# Designing an antibody Fv against a DUF4936 domain-containing protein

The target is a DUF4936 domain-containing protein from Pigmentiaphaga litoralis, possibly one domain of it: MSVSSHLYVYYKLADADQAAARLLAFQVLDAGKPWCDRTALQRRPELRDGVSTWMETYENVWDIGALEHAINAAAISSGLSARLASPRHAEIFEDIPVSLDFGSIE

The starting antibody, heavy-chain then light-chain variable domain, each numbered sequentially from 1: VH: EVHLVESGGALVKPGGSLKLSCAASGFTLSKSMNSWVRQTPDKRLEWVATIINNENYTYYPDSVKGQFTISRDNAKNTLYLQMSSLKSEDTAMYYCSIRTRSNDDYWGQGTSVTVSS VL: DVLMTQTPLSLPVSLGDQASISCKSSQSLLSPSGTNEVEWYLQKPGQSPKLLVYKDNNRASGVPDRFSGSGSGTDFTLKISRVEAEDLGTYYCFQHLYPSWAFGGGTKLEIK

Every structure and every verdict below comes from computation; nothing here has been measured at the bench.

1. Q: The starting design is the current lead. What happens with heavy-chain Tyr57Leu in CDR-H2 and heavy-chain Ser102Arg in CDR-H3?
A: The variant scores far below the lead. Before the change, Tyr57 rests against target Pro34, and the small Ser102 sits against target Ser2. Afterwards the model finds no placement it trusts, so no new contacts can be read. Leucine is greasy but lacks tyrosine's aromatic ring, which may matter beside a proline; the pairing leaves the blame unassigned. Neither substitution is kept.

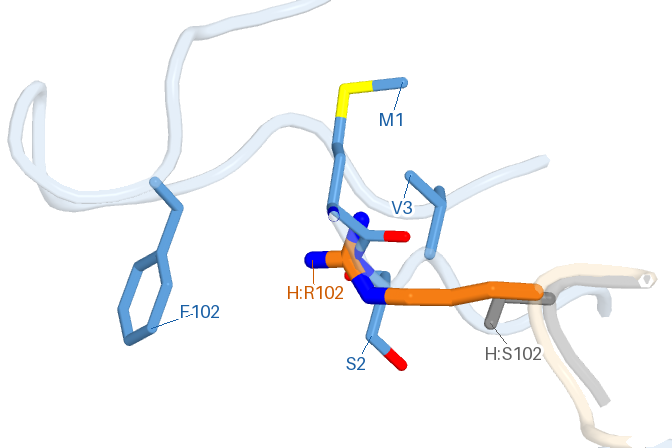
Heavy-chain Ser102Arg near target Ser2 and Val3, with the old side chain gray, the new one orange and the target's residues blue. Throughout, dashed lines are the polar contacts of just the one model drawn; only those that persist from model to model count as bonds in the text.

2. Q: What if heavy-chain Ile52Asn in CDR-H2 is combined with light-chain Glu37Tyr in CDR-L1?
A: This is a far poorer predicted binder. Ile52 had lain against target Pro34 and Trp35. Glu37 touched target Gly65, but its negative charge sat near two more, target Asp63 and Glu68. Tyrosine removes that charge, yet the complex is no longer modelled reliably. Relieving repulsion is evidently not enough in this pairing, and the contacts don't say why. The lead is unchanged.

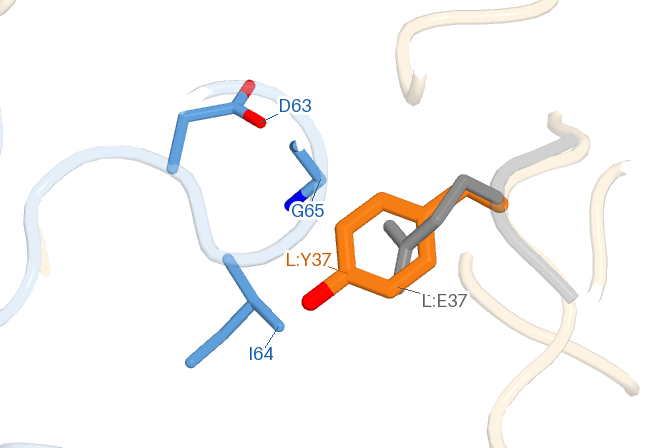
Light-chain Glu37Tyr near target Asp63, Ile64 and Gly65, drawn on the earlier design's pose.

3. Q: Now two heavy-chain residues change: Tyr57Lys in CDR-H2 and Arg101Tyr in CDR-H3. Does the complex tolerate it?
A: No: it is predicted to be strongly destabilized. Arg101 had formed a salt bridge with target Asp37 while lying along target Asn60 and Trp62; Tyr57 had covered target Pro34. The new model is too uncertain to show what replaces them. One likely factor is that tyrosine at 101 carries no positive charge for Asp37, though Tyr57Lys could share the fault. Both substitutions are dropped.

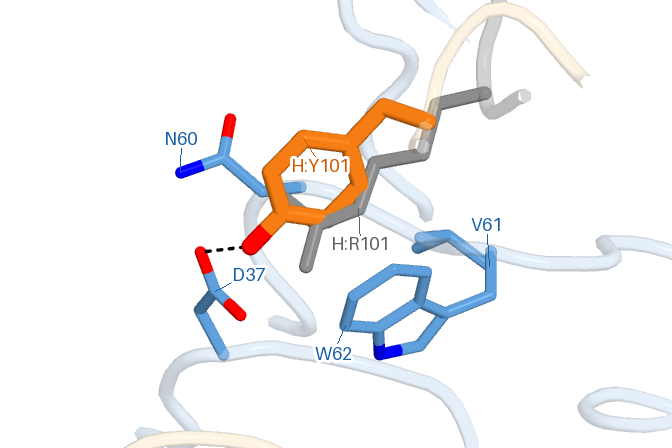
Heavy-chain Arg101Tyr near target Asp37, Asn60, Val61 and Trp62.

4. Q: In light-chain CDR-L1, what do Thr35Ile and Glu37His do together?
A: The pair ranks better, and both substitutions go forward. Thr35 had only grazed target Ile92; Ile35 now lies against both Ile64 and Ile92 of the target. His37 keeps the contact with target Gly65, adds Ile64, and no longer brings a negative charge near Asp63 and Glu68. Elsewhere, heavy-chain Met33 gains target Asp63, while light-chain Pro32 loses target Glu68. A greasier patch at 35 plausibly helps, but the two effects are not separated.

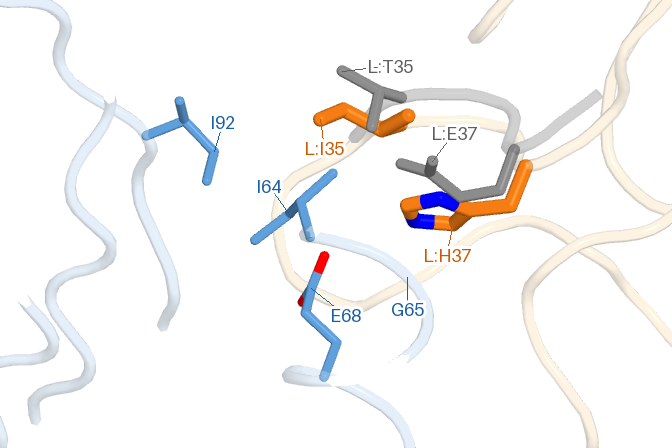
Light-chain Thr35Ile and Glu37His near target Ile64, Gly65, Glu68 and Ile92.

5. Q: Four substitutions arrive at once: heavy-chain Tyr57Val, and light-chain Ser31Asn, His37Tyr and Trp101Met. Where does this variant land?
A: It underperforms badly in silico. In the current lead, Tyr57 covers target Pro34, Ser31 hydrogen-bonds to target Glu68, His37 touches target Ile64 and Gly65, and light-chain Trp101 lies on target Trp35. None of the replacements can be placed with confidence. Valine, like leucine and lysine before it, takes the aromatic ring away from position 57, a possible cause among four. The lead stands.

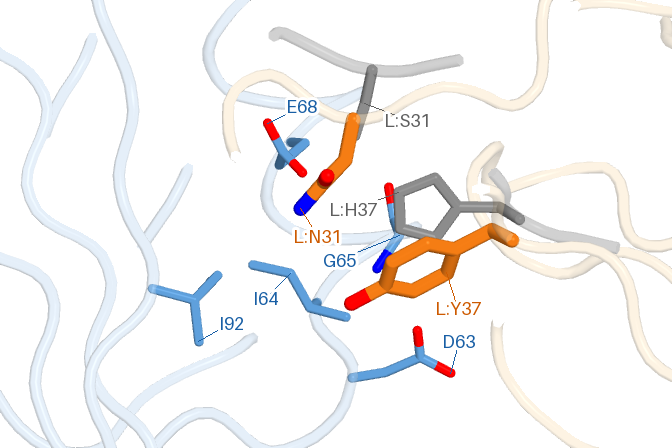
Light-chain Ser31Asn and His37Tyr near target Asp63, Ile64, Gly65, Glu68 and Ile92, drawn on the earlier design's pose.

6. Q: Heavy-chain Ile52Asn returns, this time with light-chain Pro32Arg in CDR-L1. Is the new company any kinder?
A: The variant ranks far worse. Asn52 gives up Ile52's contacts with target Trp35 and Trp62 for a side-chain hydrogen bond to the backbone of target Lys33. Arg32 merely grazes target Asn72. The whole binder moves: heavy-chain Asn53 and Asn54 gain hydrogen bonds at target Asp37, but heavy-chain Tyr59 leaves Trp35 and light-chain Ser31 loses its bond to Glu68. The new polar contacts probably don't repay those losses. Neither substitution is adopted.

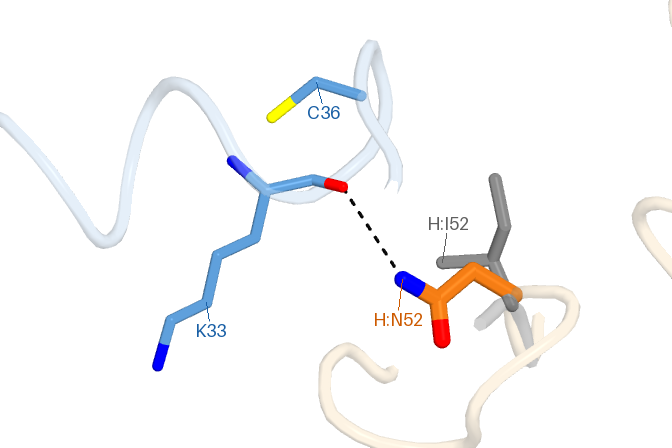
Heavy-chain Ile52Asn near target Lys33 and Cys36, with the old binder laid onto the new pose.

7. Q: How does the lead respond to heavy-chain Asn53Thr in CDR-H2 and light-chain Leu97Tyr in CDR-L3?
A: It hardly responds; the variant scores level with the lead, which is retained. Asn53's side chain had hydrogen-bonded to the backbone of target Pro34, whereas Thr53 lies against target Trp62. Leu97 had touched only target Gly65, and the larger Tyr97 reaches Glu68 and His69 as well. A gain on the light chain may be offsetting a loss on the heavy chain, but this pair cannot prove it.

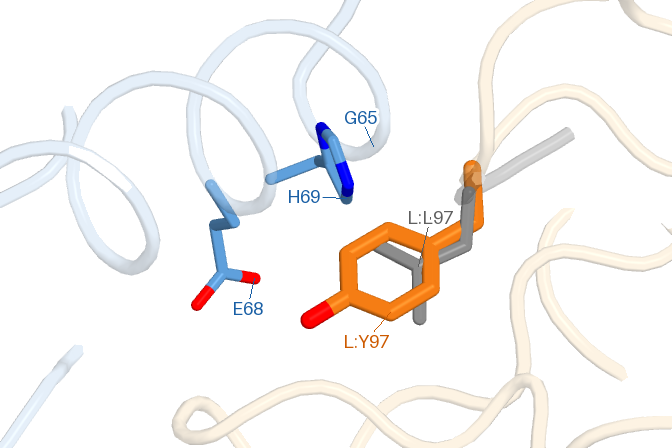
Light-chain Leu97Tyr near target Gly65, Glu68 and His69.

8. Q: Suppose heavy-chain Arg101Phe in CDR-H3 is joined by light-chain Leu97His in CDR-L3. Better or worse?
A: Much worse, by prediction. Phe101 still lies along target Asn60, Val61 and Trp62, so there is no shortage of surface contact. What disappears is Arg101's salt bridge with target Asp37 and its side-chain hydrogen bond to the backbone of Asn60. His97 makes only fleeting contact around target Gly65. The lost charge pairing is a reasonable suspect, though His97 may contribute. Arg101 and Leu97 remain.

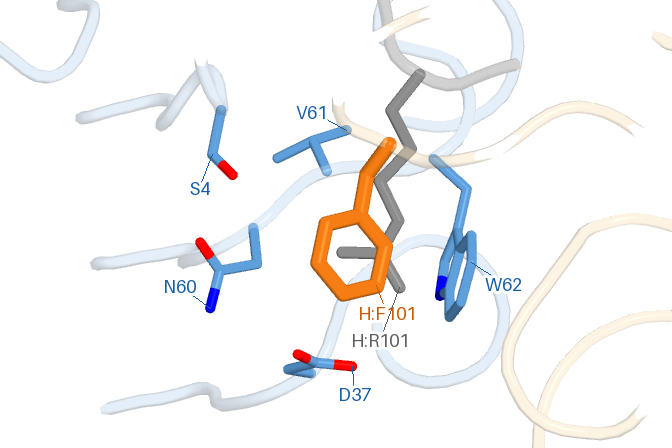
Heavy-chain Arg101Phe near target Ser4, Asp37, Asn60, Val61 and Trp62.

9. Q: Another four together: heavy-chain Asn54Lys, with light-chain Pro32Arg, Leu97Phe and Trp101Arg. What is the verdict?
A: This variant outperforms the lead in silico, and all four substitutions are carried forward. Arg32 now hydrogen-bonds to target Asn72 and lies against target Arg88. Phe97 extends from Gly65 to Glu68 and His69. Light-chain Arg101 exchanges Trp101's contact with target Trp35 for a salt bridge with target Asp63. Position 54 has no lasting contact before or after. Opposite charges meeting at Asp63 offer a plausible reason, but the credit belongs to the group.

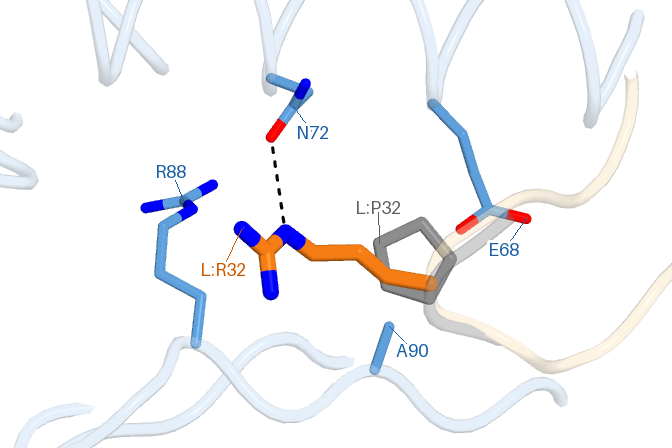
Light-chain Pro32Arg near target Glu68, Asn72, Arg88 and Ala90.

10. Q: Two heavy-chain residues become greasier: Tyr59Leu in CDR-H2 and Ser102Met in CDR-H3. Which way does the ranking move?
A: Neither way to speak of; the variant is roughly an equal of the lead, which stays in place. Leu59 still lies against target Trp35, as Tyr59 did. Met102 keeps target Ser2 and adds Val3. Since the old contacts survive, little change is perhaps unsurprising, and the extra reach of methionine brings no visible predicted benefit.

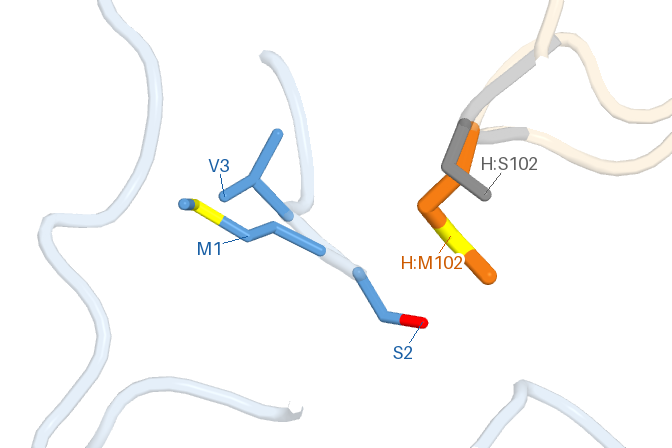
Heavy-chain Ser102Met near target Met1, Ser2 and Val3.

11. Q: What follows from heavy-chain Met33Ile in CDR-H1 with heavy-chain Ile52Asn in CDR-H2?
A: The complex is predicted to be stabilized, and this variant becomes the current lead. Ile33 moves from target Asp63 to Trp35. Asn52 gives up contact with Pro34 and Trp35, but its side chain hydrogen-bonds to Pro34's backbone. Heavy-chain Lys54 now bonds to the backbones of target Lys33 and Cys36, and Tyr57 adds Trp35 as Tyr59 leaves it. This new polar network may explain the gain. Asn52 failed in two earlier pairings, so its value seems to depend on context.

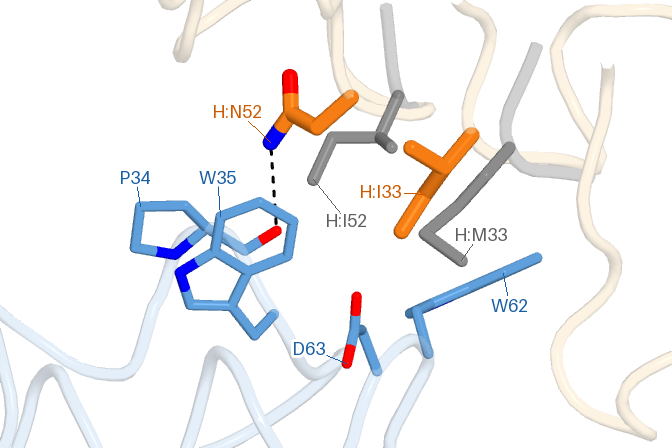
Heavy-chain Met33Ile and Ile52Asn near target Pro34, Trp35, Trp62 and Asp63.

12. Q: Next, light-chain CDR-L1 takes Arg32His and Ser33Asp. Can the loop absorb both?
A: Apparently not: the variant scores far below the lead. His32 looks well engaged, keeping its backbone hydrogen bond to target Glu68 and adding one from its side chain. Ser33, however, had bonded to Glu68 through both backbone and side chain and touched Ala90 and Ile92; Asp33 only skims Ile92. Light-chain Ser31 also releases Glu68. A negative aspartate facing a negative glutamate is a likely problem. Arg32 and Ser33 are kept.

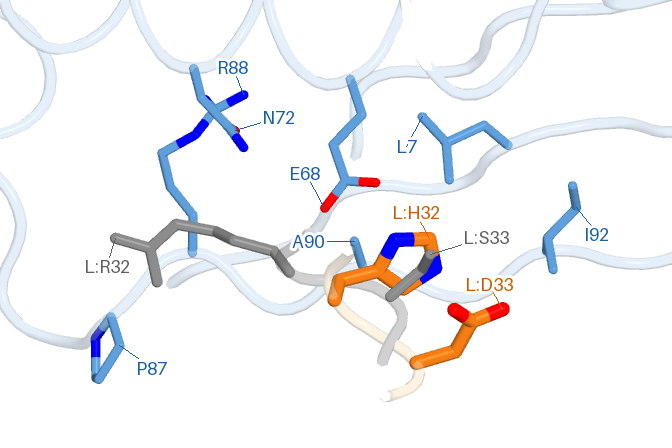
Light-chain Arg32His and Ser33Asp near target Glu68, Asn72, Arg88, Ala90 and Ile92.

13. Q: Light-chain Arg32Pro and Phe97Leu restore two residues of the starting design. Does the present lead accept them back?
A: It becomes a far poorer predicted binder. Pro32 touches target Glu68 and His69 but loses the backbone hydrogen bond to Glu68. Leu97 touches Ala66 and His69, no longer Gly65 or Glu68. The binder also settles differently: heavy-chain Ile33 leaves Trp35, and Asn52 loses its bond to Pro34's backbone. Both old residues served in earlier leads, so the fall seems tied to this context, and no single cause stands out. The lead is unaltered.

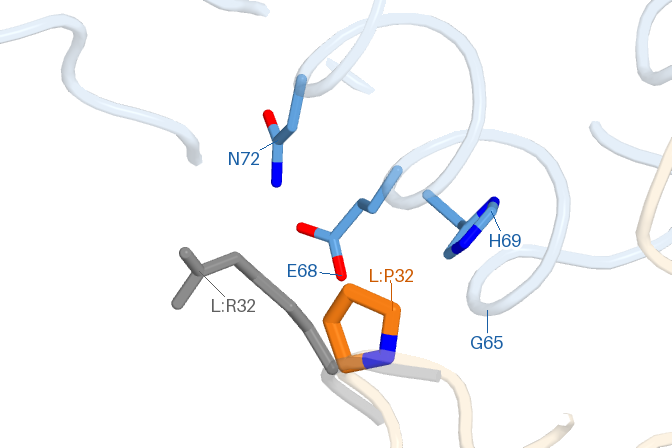
Light-chain Arg32Pro near target Gly65, Glu68, His69 and Asn72, with the old binder laid onto the new pose.

14. Q: Would more bulk help, with heavy-chain Arg101Trp in CDR-H3 and light-chain Ser33Ile in CDR-L1?
A: The prediction says no, by a wide margin. Trp101 spreads over target Ser2, Val3, Ser4 and Trp62, but the salt bridge with Asp37 is gone. Ile33 touches Ile64, Glu68, Ala90 and Ile92 and keeps the backbone hydrogen bond to Glu68, yet loses the one from serine's side chain. More surface contact apparently fails to replace lost charge and polarity. Both substitutions are rejected.

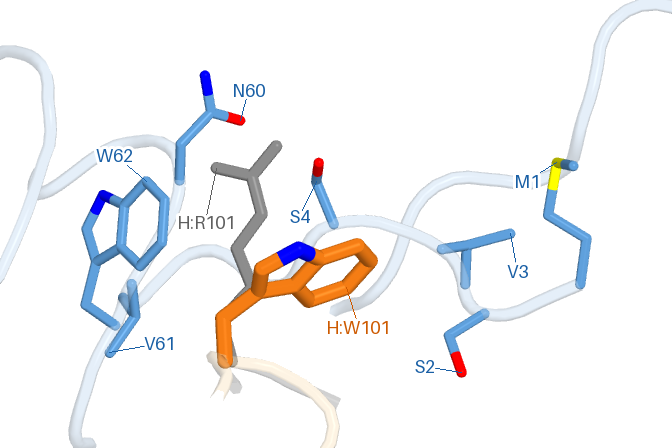
Heavy-chain Arg101Trp near target Ser2, Val3, Ser4, Asn60, Val61 and Trp62.

15. Q: And heavy-chain Ile33Pro in CDR-H1 with heavy-chain Thr100Ala in CDR-H3?
A: This pair ranks far worse than the lead. Pro33 touches target Trp62 instead of Trp35. Thr100 had only brushed Trp62, and Ala100 has no lasting contact at all. Heavy-chain Tyr57 also comes away from Pro34. These visible losses are modest beside so large a drop, so the contacts explain it only in part. Ile33 and Thr100 stay.

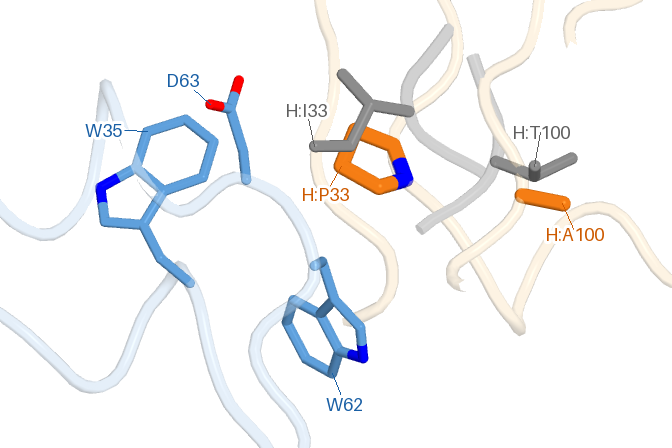
Heavy-chain Ile33Pro and Thr100Ala near target Trp35, Trp62 and Asp63.

16. Q: Lastly, heavy-chain Tyr57Ile meets light-chain Ser33Glu, Ile35Tyr and Arg101Ile. What becomes of the complex?
A: It is predicted to be severely destabilized, with no trustworthy placement for the new residues. The lead had Tyr57 against target Pro34 and Trp35, Ser33 bonded to Glu68, Ile35 against Ile92, and light-chain Arg101 in a salt bridge with Asp63. Charge offers one likely reason: Glu33 would bring a negative group toward Glu68, while Ile101 cannot pair with Asp63. The four effects remain entangled, and none is adopted.

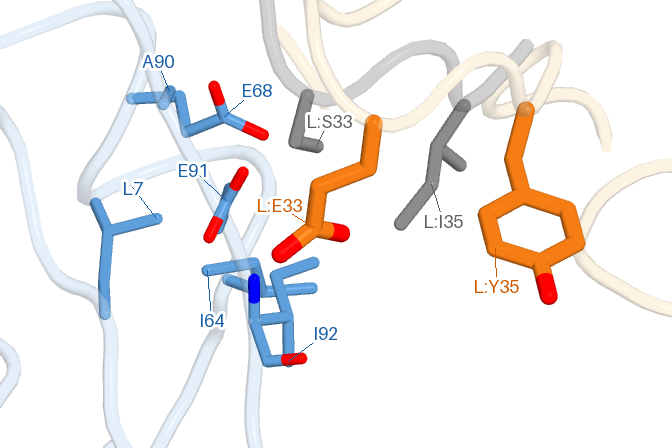
Light-chain Ser33Glu and Ile35Tyr near target Ile64, Glu68, Ala90 and Ile92, drawn on the earlier design's pose.

The best design overall is therefore the variant from question 11, which ranks far better than the starting antibody and has a confidently modelled interface: VH: EVHLVESGGALVKPGGSLKLSCAASGFTLSKSINSWVRQTPDKRLEWVATINNKENYTYYPDSVKGQFTISRDNAKNTLYLQMSSLKSEDTAMYYCSIRTRSNDDYWGQGTSVTVSS VL: DVLMTQTPLSLPVSLGDQASISCKSSQSLLSRSGINHVEWYLQKPGQSPKLLVYKDNNRASGVPDRFSGSGSGTDFTLKISRVEAEDLGTYYCFQHFYPSRAFGGGTKLEIK

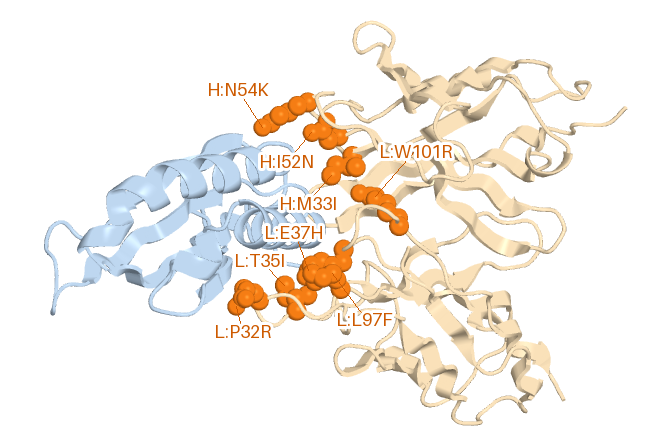
The whole final complex, with the target pale blue, the binder pale orange, and the side chains that differ from the start as orange spheres.

What, then, does this target want from a binder? The predictions favor positive charge opposite its acidic residues. Heavy-chain Arg101 pairs with target Asp37, and tyrosine, phenylalanine and tryptophan there all coincide with large falls, though always beside another substitution. Light-chain Arg101 pairs with Asp63; it arrived in a successful group, and isoleucine there appears in a failed one.

Around target Pro34 and Trp35, they favor keeping the aromatic Tyr57 on the heavy chain: leucine, lysine, valine and isoleucine all sit in variants that fall far. Nearby, Ile33, Asn52 and Lys54 work as a set, the latter two reaching the target's backbone. Asn52 is no safe choice by itself, having failed in other company.

Near target Glu68, the light chain seems to need a small, polar Ser33. Aspartate, glutamate and isoleucine all accompany steep losses, so added negative charge or plain bulk looks unwise. Ile35 suits the greasy patch of Ile64 and Ile92, and His37 fits beside it, whereas tyrosine at 37 fails in both combinations tried. At light-chain 97, a large aromatic residue is at least tolerated, with phenylalanine in the final design, while histidine appears only in a failure.

Some positions look forgiving. Leucine at heavy-chain 59 and methionine at 102 change almost nothing, although arginine at 102 belongs to a failed pair. Above all, most substitutions were tested in company, so these are preferences to check one at a time, not rules.